# Mutating a minibinder against CheD

The starting binder, a 64-residue minibinder with a helix and four strands, covers a loop-rich surface of its target, the probable chemoreceptor glutamine deamidase CheD from an unclassified Desulfobacteraceae bacterium. This surface combines hydrophobic side chains, exposed backbone and several basic residues.

Target sequence: MRESVKGKHKHIIIEPGEYSASDNNAILSTILGSCVAVCLYDPIRKVIGMNHIMISRYRQDEDQDICKIKGGEVGFCAMDLLIDDMLKKGAGRSNLLAKAFGGASLFKPYDECFISYCVGEENVRFVQDYLKKHSIRMVAHDLGGESGRRIRFCSDDFSVMVKKIHKTSGSKLICRDNTCWNKICENP

Starting binder sequence: SELRAILRRVRRLEDRGEAEVQRDRDEEGDILLVFVKRNGIFLTILIRYKKVNDNWELIRVEPV

All structures and effects on binding here are estimates from a structure prediction model, and none is measured. Each mutant is built on and compared with the baseline, the best design up to that point. Mutations are always in the binder, and target residues are labelled as such.

## Mutant 1: D24->V, L33->V

Together, D24->V and L33->V are predicted to be strongly deleterious, and the model cannot place the mutant reliably. In the baseline, D24 on strand 1 forms salt bridges with target R150 and K163, while L33 on strand 2 rests against target G148 and I165. Valine removes the charge from one and shortens the other, so either could be responsible. The starting design remains the baseline.

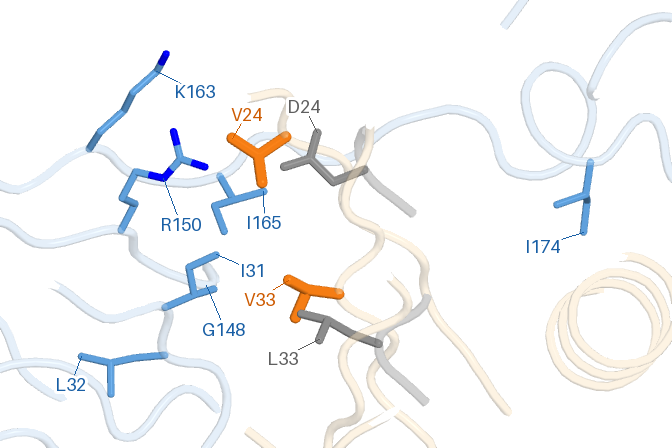
D24->V and L33->V near target R150, K163 and I165, with old side chains in gray, new ones in orange and target residues in blue. Here and below, any dashes link polar atoms that lie close in one sampled model; the description keeps to bonds found in a majority of the models.

## Mutant 2: E20->Y, L32->K

With E20->Y and L32->K, the design ranks higher and becomes the baseline. Position 20 on strand 1 gives up a salt bridge with target K167 to lay an aromatic ring against target L106, a plausible hydrophobic gain. Position 32 has no lasting target contact before or after. The pose also shifts, so the tyrosine cannot take sole credit.

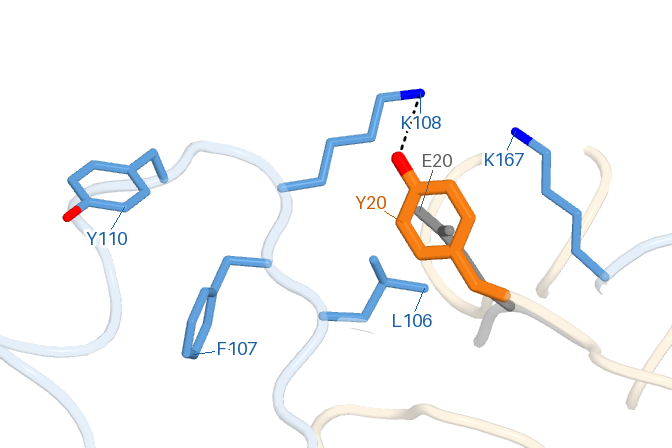
E20->Y with target L106, F107 and K167.

## Mutant 3: R11->E, R23->Q, F42->I

The combination R11->E, R23->Q and F42->I is expected to help, and all three carry forward. The mutated positions do little to explain why. Helix position 11 stays off the target, Q23 keeps the backbone hydrogen bond to target H166, and I42 on strand 3 retains the phenylalanine's contacts, including target F107 and C118. Elsewhere, binder Q22 reaches target L106 and binder K37 reaches target F107.

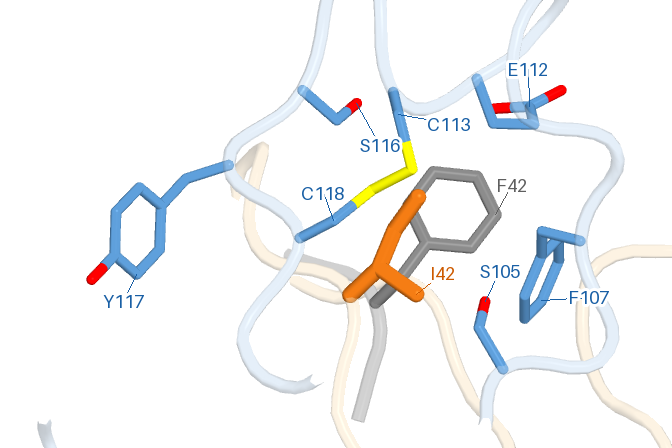
F42->I among target F107, E112, S116 and C118.

## Mutant 4: K37->R

K37->R is predicted to be neutral, so the baseline keeps lysine. Arginine at this strand 2 position preserves the salt bridge with target E112 but loses contact with target F107. Either long, basic side chain appears adequate.

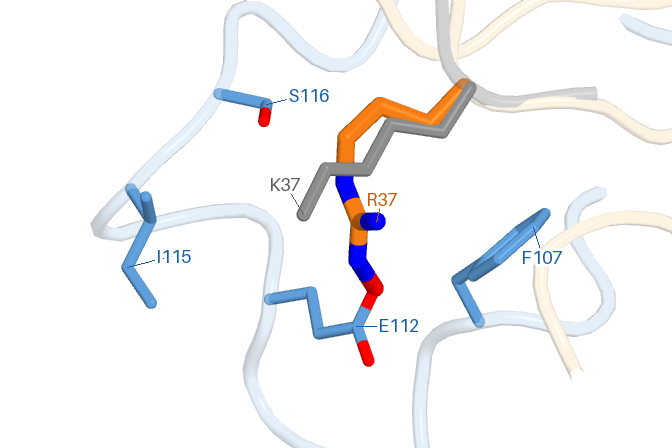
K37->R beside target F107 and E112.

## Mutant 5: Q22->F, I31->V, F35->W

Q22->F, I31->V and F35->W rank lower as a set and are dropped. F22 still meets target L106, I165 and H166, but a phenyl ring cannot replace the glutamine's hydrogen bonds to the backbone of target E146 and G148. The shorter V31 only grazes target I31, and W35 finds no partners beyond those of F35. Lost polar contacts and looser packing may both contribute.

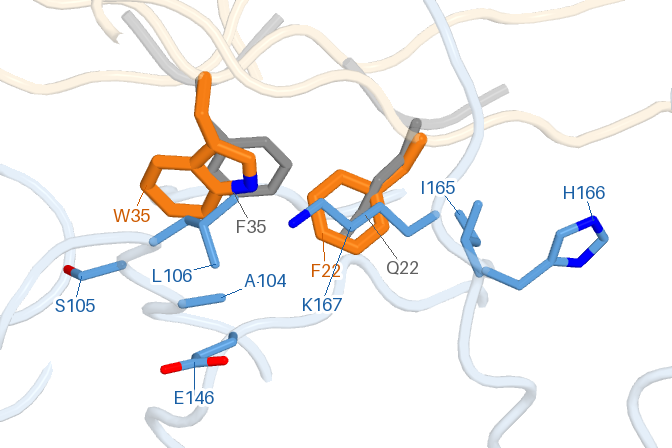
F35->W and Q22->F near target A104, L106, E146 and I165.

## Mutant 6: D26->F, K37->M, L46->E

A large loss of binding is predicted for D26->F, K37->M and L46->E, which are not kept. No dependable complex emerges. The mutations remove the charges that pair loop residue D26 with target R150 and K37 with target E112, and they put an acid where L46 on strand 3 meets target I31. Each is a plausible liability.

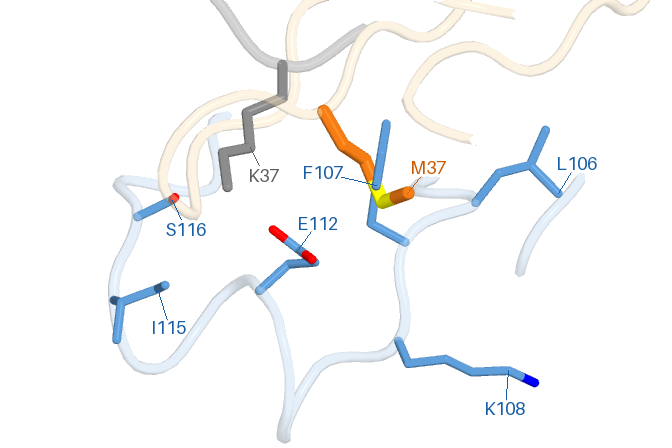
K37->M near target F107 and E112, overlaid on the baseline pose.

## Mutant 7: A19->H, Q23->M

The mutant carrying A19->H and Q23->M ranks far worse, leaving the baseline in place. Its binding position is uncertain, and the old contacts offer little explanation. A19 on strand 1 only brushes target F107, and Q23 bonds to target H166 through its backbone, as methionine also could.

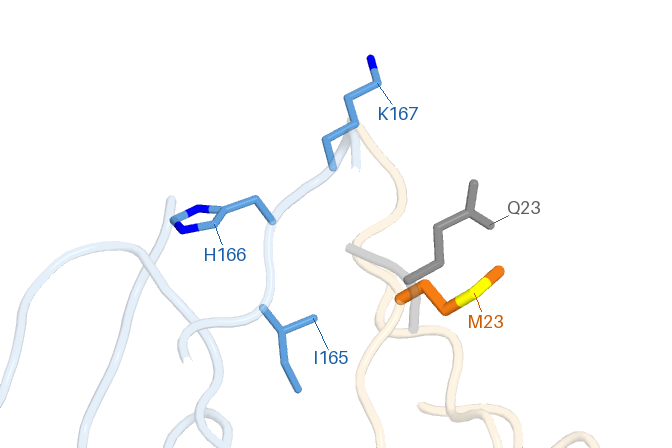
Q23->M near target I165, H166 and K167, overlaid on the baseline pose.

## Mutant 8: L33->Y, G40->Y

L33->Y with G40->Y is expected to hurt badly, and both are discarded. The model settles on no convincing pose. L33 normally sits against target I165, where tyrosine may be too bulky. G40 makes a backbone hydrogen bond with target Y117 from a loop that may need glycine's flexibility.

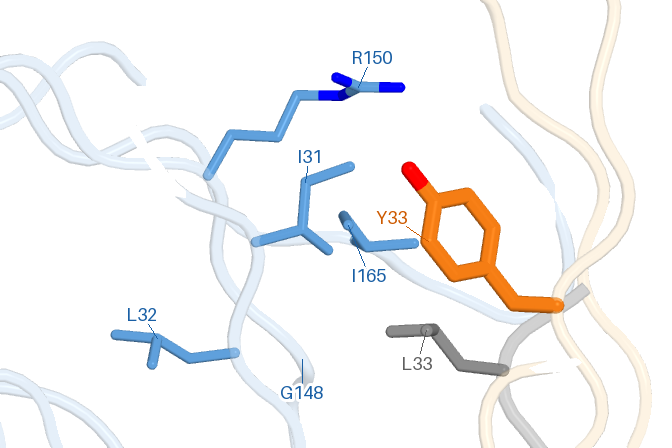
L33->Y near target I31, R150 and I165, overlaid on the baseline pose.

## Mutant 9: E18->Y, Y20->M, R60->Y

Introducing E18->Y, Y20->M and R60->Y sends the design much lower in rank, and the baseline stands. Without a trustworthy complex, only the old contacts can guide an explanation. Loop residue E18 is marginal, but Y20 lies against target L106 and F107. R60 on strand 4, though close to the like-charged target R2, forms a salt bridge with target E15 that tyrosine cannot make.

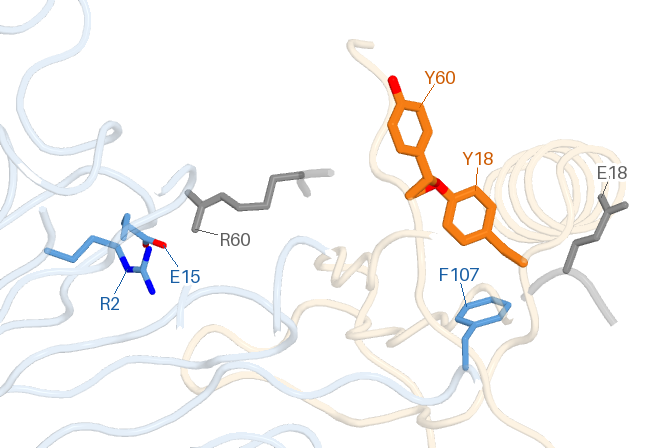
R60->Y and E18->Y with target R2, E15 and F107, overlaid on the baseline pose.

## Mutant 10: E14->R

On its own, E14->R is predicted to strengthen binding, giving a new baseline. The glutamate on the helix has no persistent partner, whereas arginine lies against target L173, probably using its long aliphatic stem. More of the helix joins in: binder V10 meets target L173, and binder L7 and R8 meet target I174. The benefit likely comes from this extension of the interface onto the target's C-terminal segment.

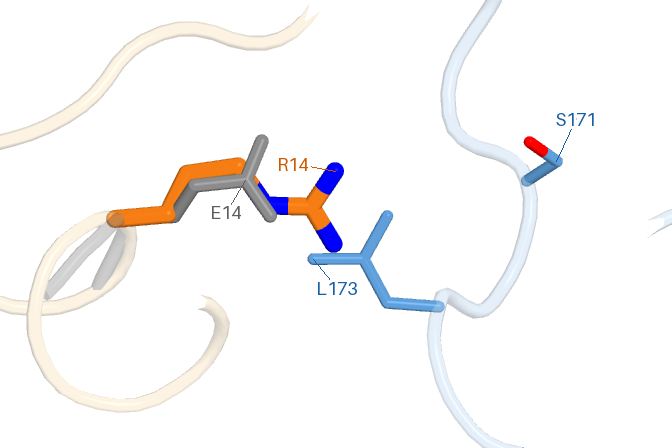
E14->R beside target S171 and L173, with the old binder overlaid on the new pose.

## Mutant 11: R25->F, K37->H

R25->F and K37->H are predicted to weaken binding severely and are not retained. The mutant cannot be positioned with confidence. R25 on strand 1 has only a glancing contact with target R150. K37 may be the greater loss, since histidine is shorter, mostly uncharged and a poor partner for target E112, but the two effects cannot be separated.

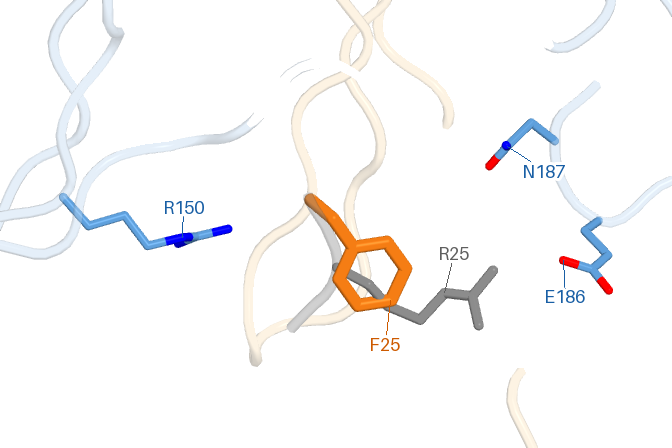
R25->F with target R150, E186 and N187, overlaid on the baseline pose.

## Mutant 12: Y20->R

Y20->R ranks worse, so the baseline keeps tyrosine. Arginine holds on to target L106 but loses target F107. Farther away, binder L7 separates from target I174, and binder V10 and V21 from target L173. In this sequence context, the ring seems to support a pose that also engages the helix.

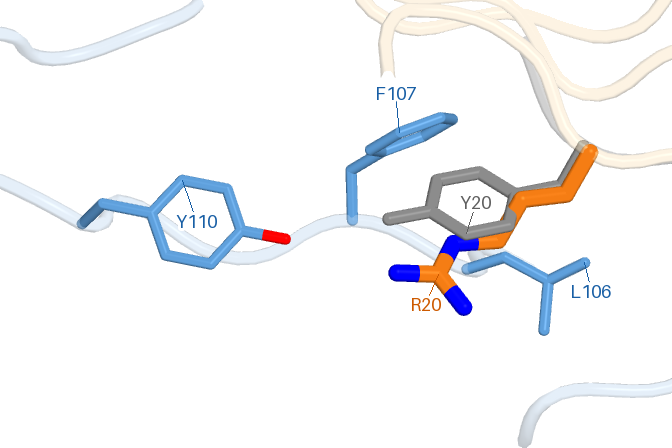
Y20->R near target L106, F107 and Y110.

## Mutant 13: L3->R

The single mutation L3->R is expected to hurt considerably and is dropped. Neither side chain touches the target consistently, so the effect appears indirect. Binder R8 loses target I174, and binder E11 and R14 lose target L173. A charge at the start of the helix may disturb how it sits against the rest of the binder or the target.

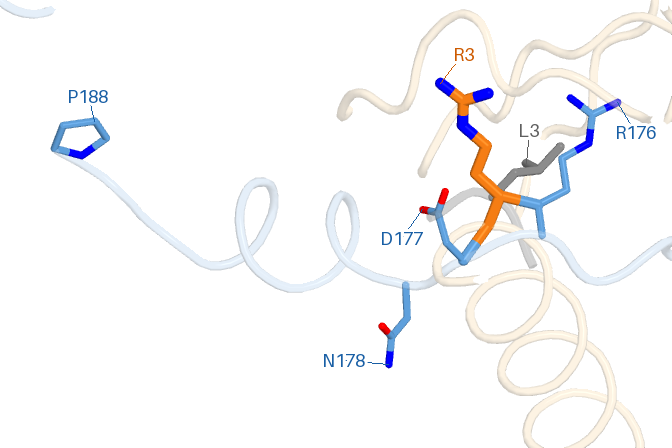
L3->R with target R176, D177 and N178.

## Mutant 14: V21->Y, L43->I, L46->I

V21->Y, L43->I and L46->I together rank far lower, and the baseline is unchanged. On strand 3, I43 and I46 keep the leucines' contacts with target V119 and I31, respectively. On strand 1, Y21 loses the valine's contact with target L173, and binder L7, R8 and R14 also lose their hold on target L173 or I174. The large ring may crowd this patch, though it is not tested alone.

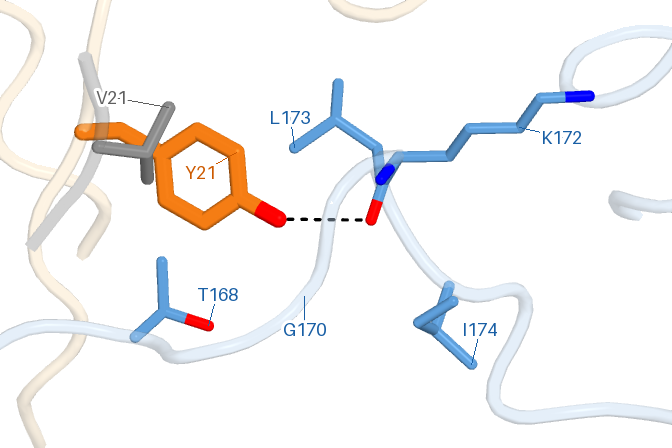
V21->Y near target K172, L173 and I174.

## Mutant 15: R4->I, Y20->R, Q22->E, F35->H

The set R4->I, Y20->R, Q22->E and F35->H is predicted to be beneficial and becomes the baseline. Where R4 only skims the target, I4 nestles against target I174, N182 and K183, and binder L3 and L7 gain target I184. A more hydrophobic helix face plausibly suits this patch.

R20 now hydrogen-bonds to the backbone of target S105, L106 and E146. E22 keeps the bond to target G148, loses that to E146 and lies against S147. The smaller H35 retains only target L106. Since Y20->R alone ranks worse in mutant 12, its value may depend on these neighbours, or the other mutations may outweigh its cost.

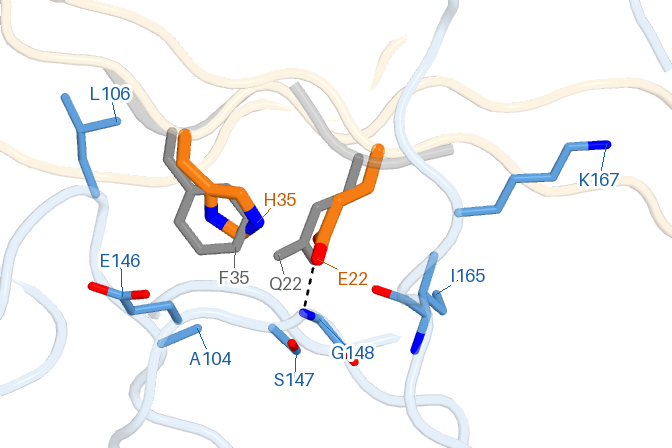
Q22->E and F35->H near target L106, E146, S147 and G148.

## Mutant 16: L3->H, L7->M, G40->T

L3->H, L7->M and G40->T are expected to hurt, and none carries forward. L3 and L7 both contact target I184, and L7 also meets target L173 and I174. Their replacements touch target W181 instead. T40 preserves the backbone bond to target Y117, although binder I41 loses contact with that residue. The rearranged helix contacts are a likely cost, but the loop may contribute too.

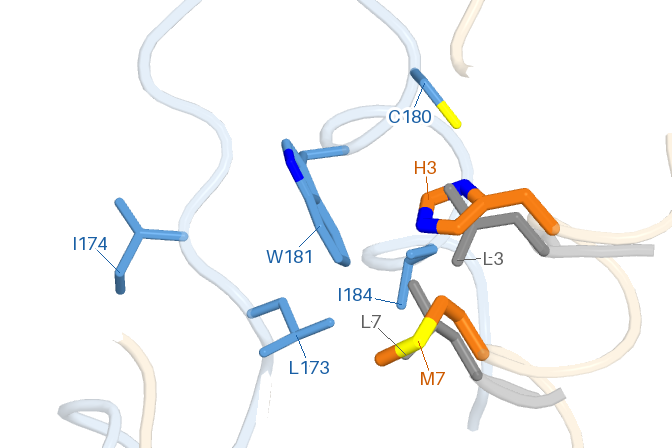
L7->M and L3->H with target L173, I174, W181 and I184.

## Mutant 17: E11->V, A19->V, K32->V

With E11->V, A19->V and K32->V, predicted binding weakens, so the baseline stays. E11 and K32, both out of contact when first introduced, touch target L173 in this baseline, and E11 also hydrogen-bonds to its backbone. Valine makes none of these contacts, while position 19 stays marginal. Reach and hydrogen bonding seem to matter more here than added hydrophobicity.

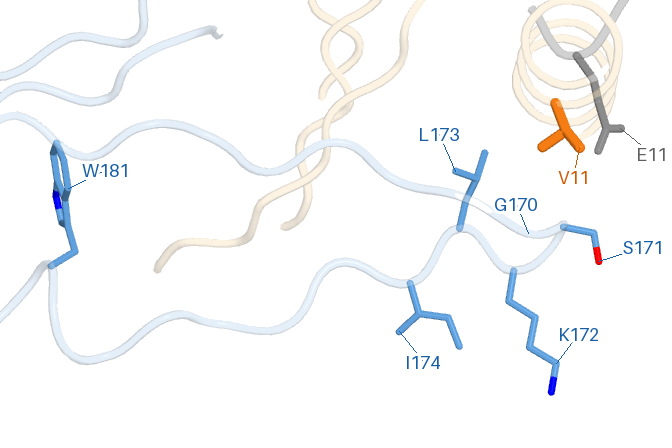
E11->V near target S171, K172 and L173.

## Mutant 18: E22->D

E22->D ranks lower and is not kept. Aspartate retains the charge and the hydrogen bond to the backbone of target G148, but trades target S147 for I165 and H166. Binder L3 and Y49 lose target I184, and binder I4 loses target I174. The shorter side chain may pull the binder into a position that suits the helix less well.

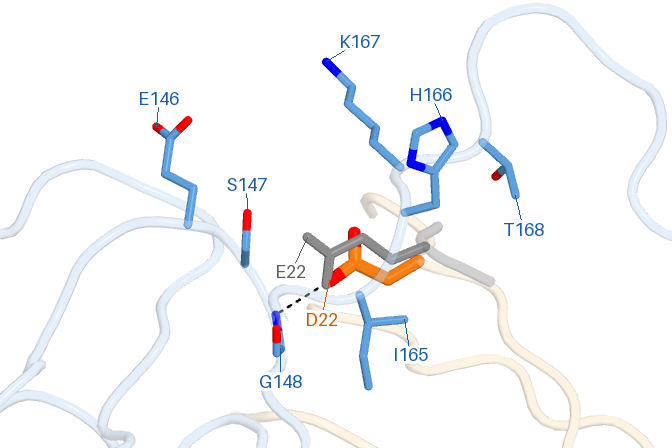
E22->D among target S147, G148, I165 and H166.

## The final design

The best design overall is mutant 15, which ranks far higher than the start and has a confidently predicted interface. Its net mutations are R4->I, R11->E, E14->R, E20->R, Q22->E, R23->Q, L32->K, F35->H and F42->I.

Final binder sequence: SELIAILRRVERLRDRGEARVEQDRDEEGDIKLVHVKRNGIILTILIRYKKVNDNWELIRVEPV

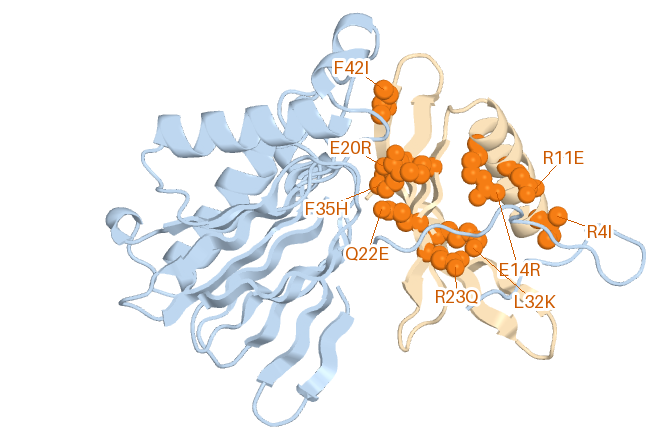
The final complex, with the target in pale blue, the binder in pale orange and side chains that differ from the start as orange spheres.

## What this target wants from a binder

The predictions favor a binder that anchors its strands on the target's loops and lays its helix along target L173, I174 and I184. That patch suits aliphatic residues at binder positions 3, 4, 7, 10 and 21. Around it, long polar side chains at 11, 14 and 32 reach target L173, with R14 supported by a single mutation.

On strand 1, glutamate is favored over aspartate at 22 for the contact with target S147 and G148. Position 20 faces target L106 and can be tyrosine or, with the accompanying mutations, arginine. The favored designs keep acids at 24 and 26 for target R150, lysine or arginine at 37 for target E112, and arginine at 60 for target E15. They also keep hydrophobic residues at 33, 42, 43 and 46, and backbone hydrogen bonds from 40, 42, 44 and 64 to target Y117, V119 and G33 to C35.

The clearest things to avoid are arginine at 3 and a shortened acid at 22. Evidence from combined mutations also argues against removing the salt bridges, resizing L33, placing an acid at 46 or putting bulky rings at 21, 22 or 40.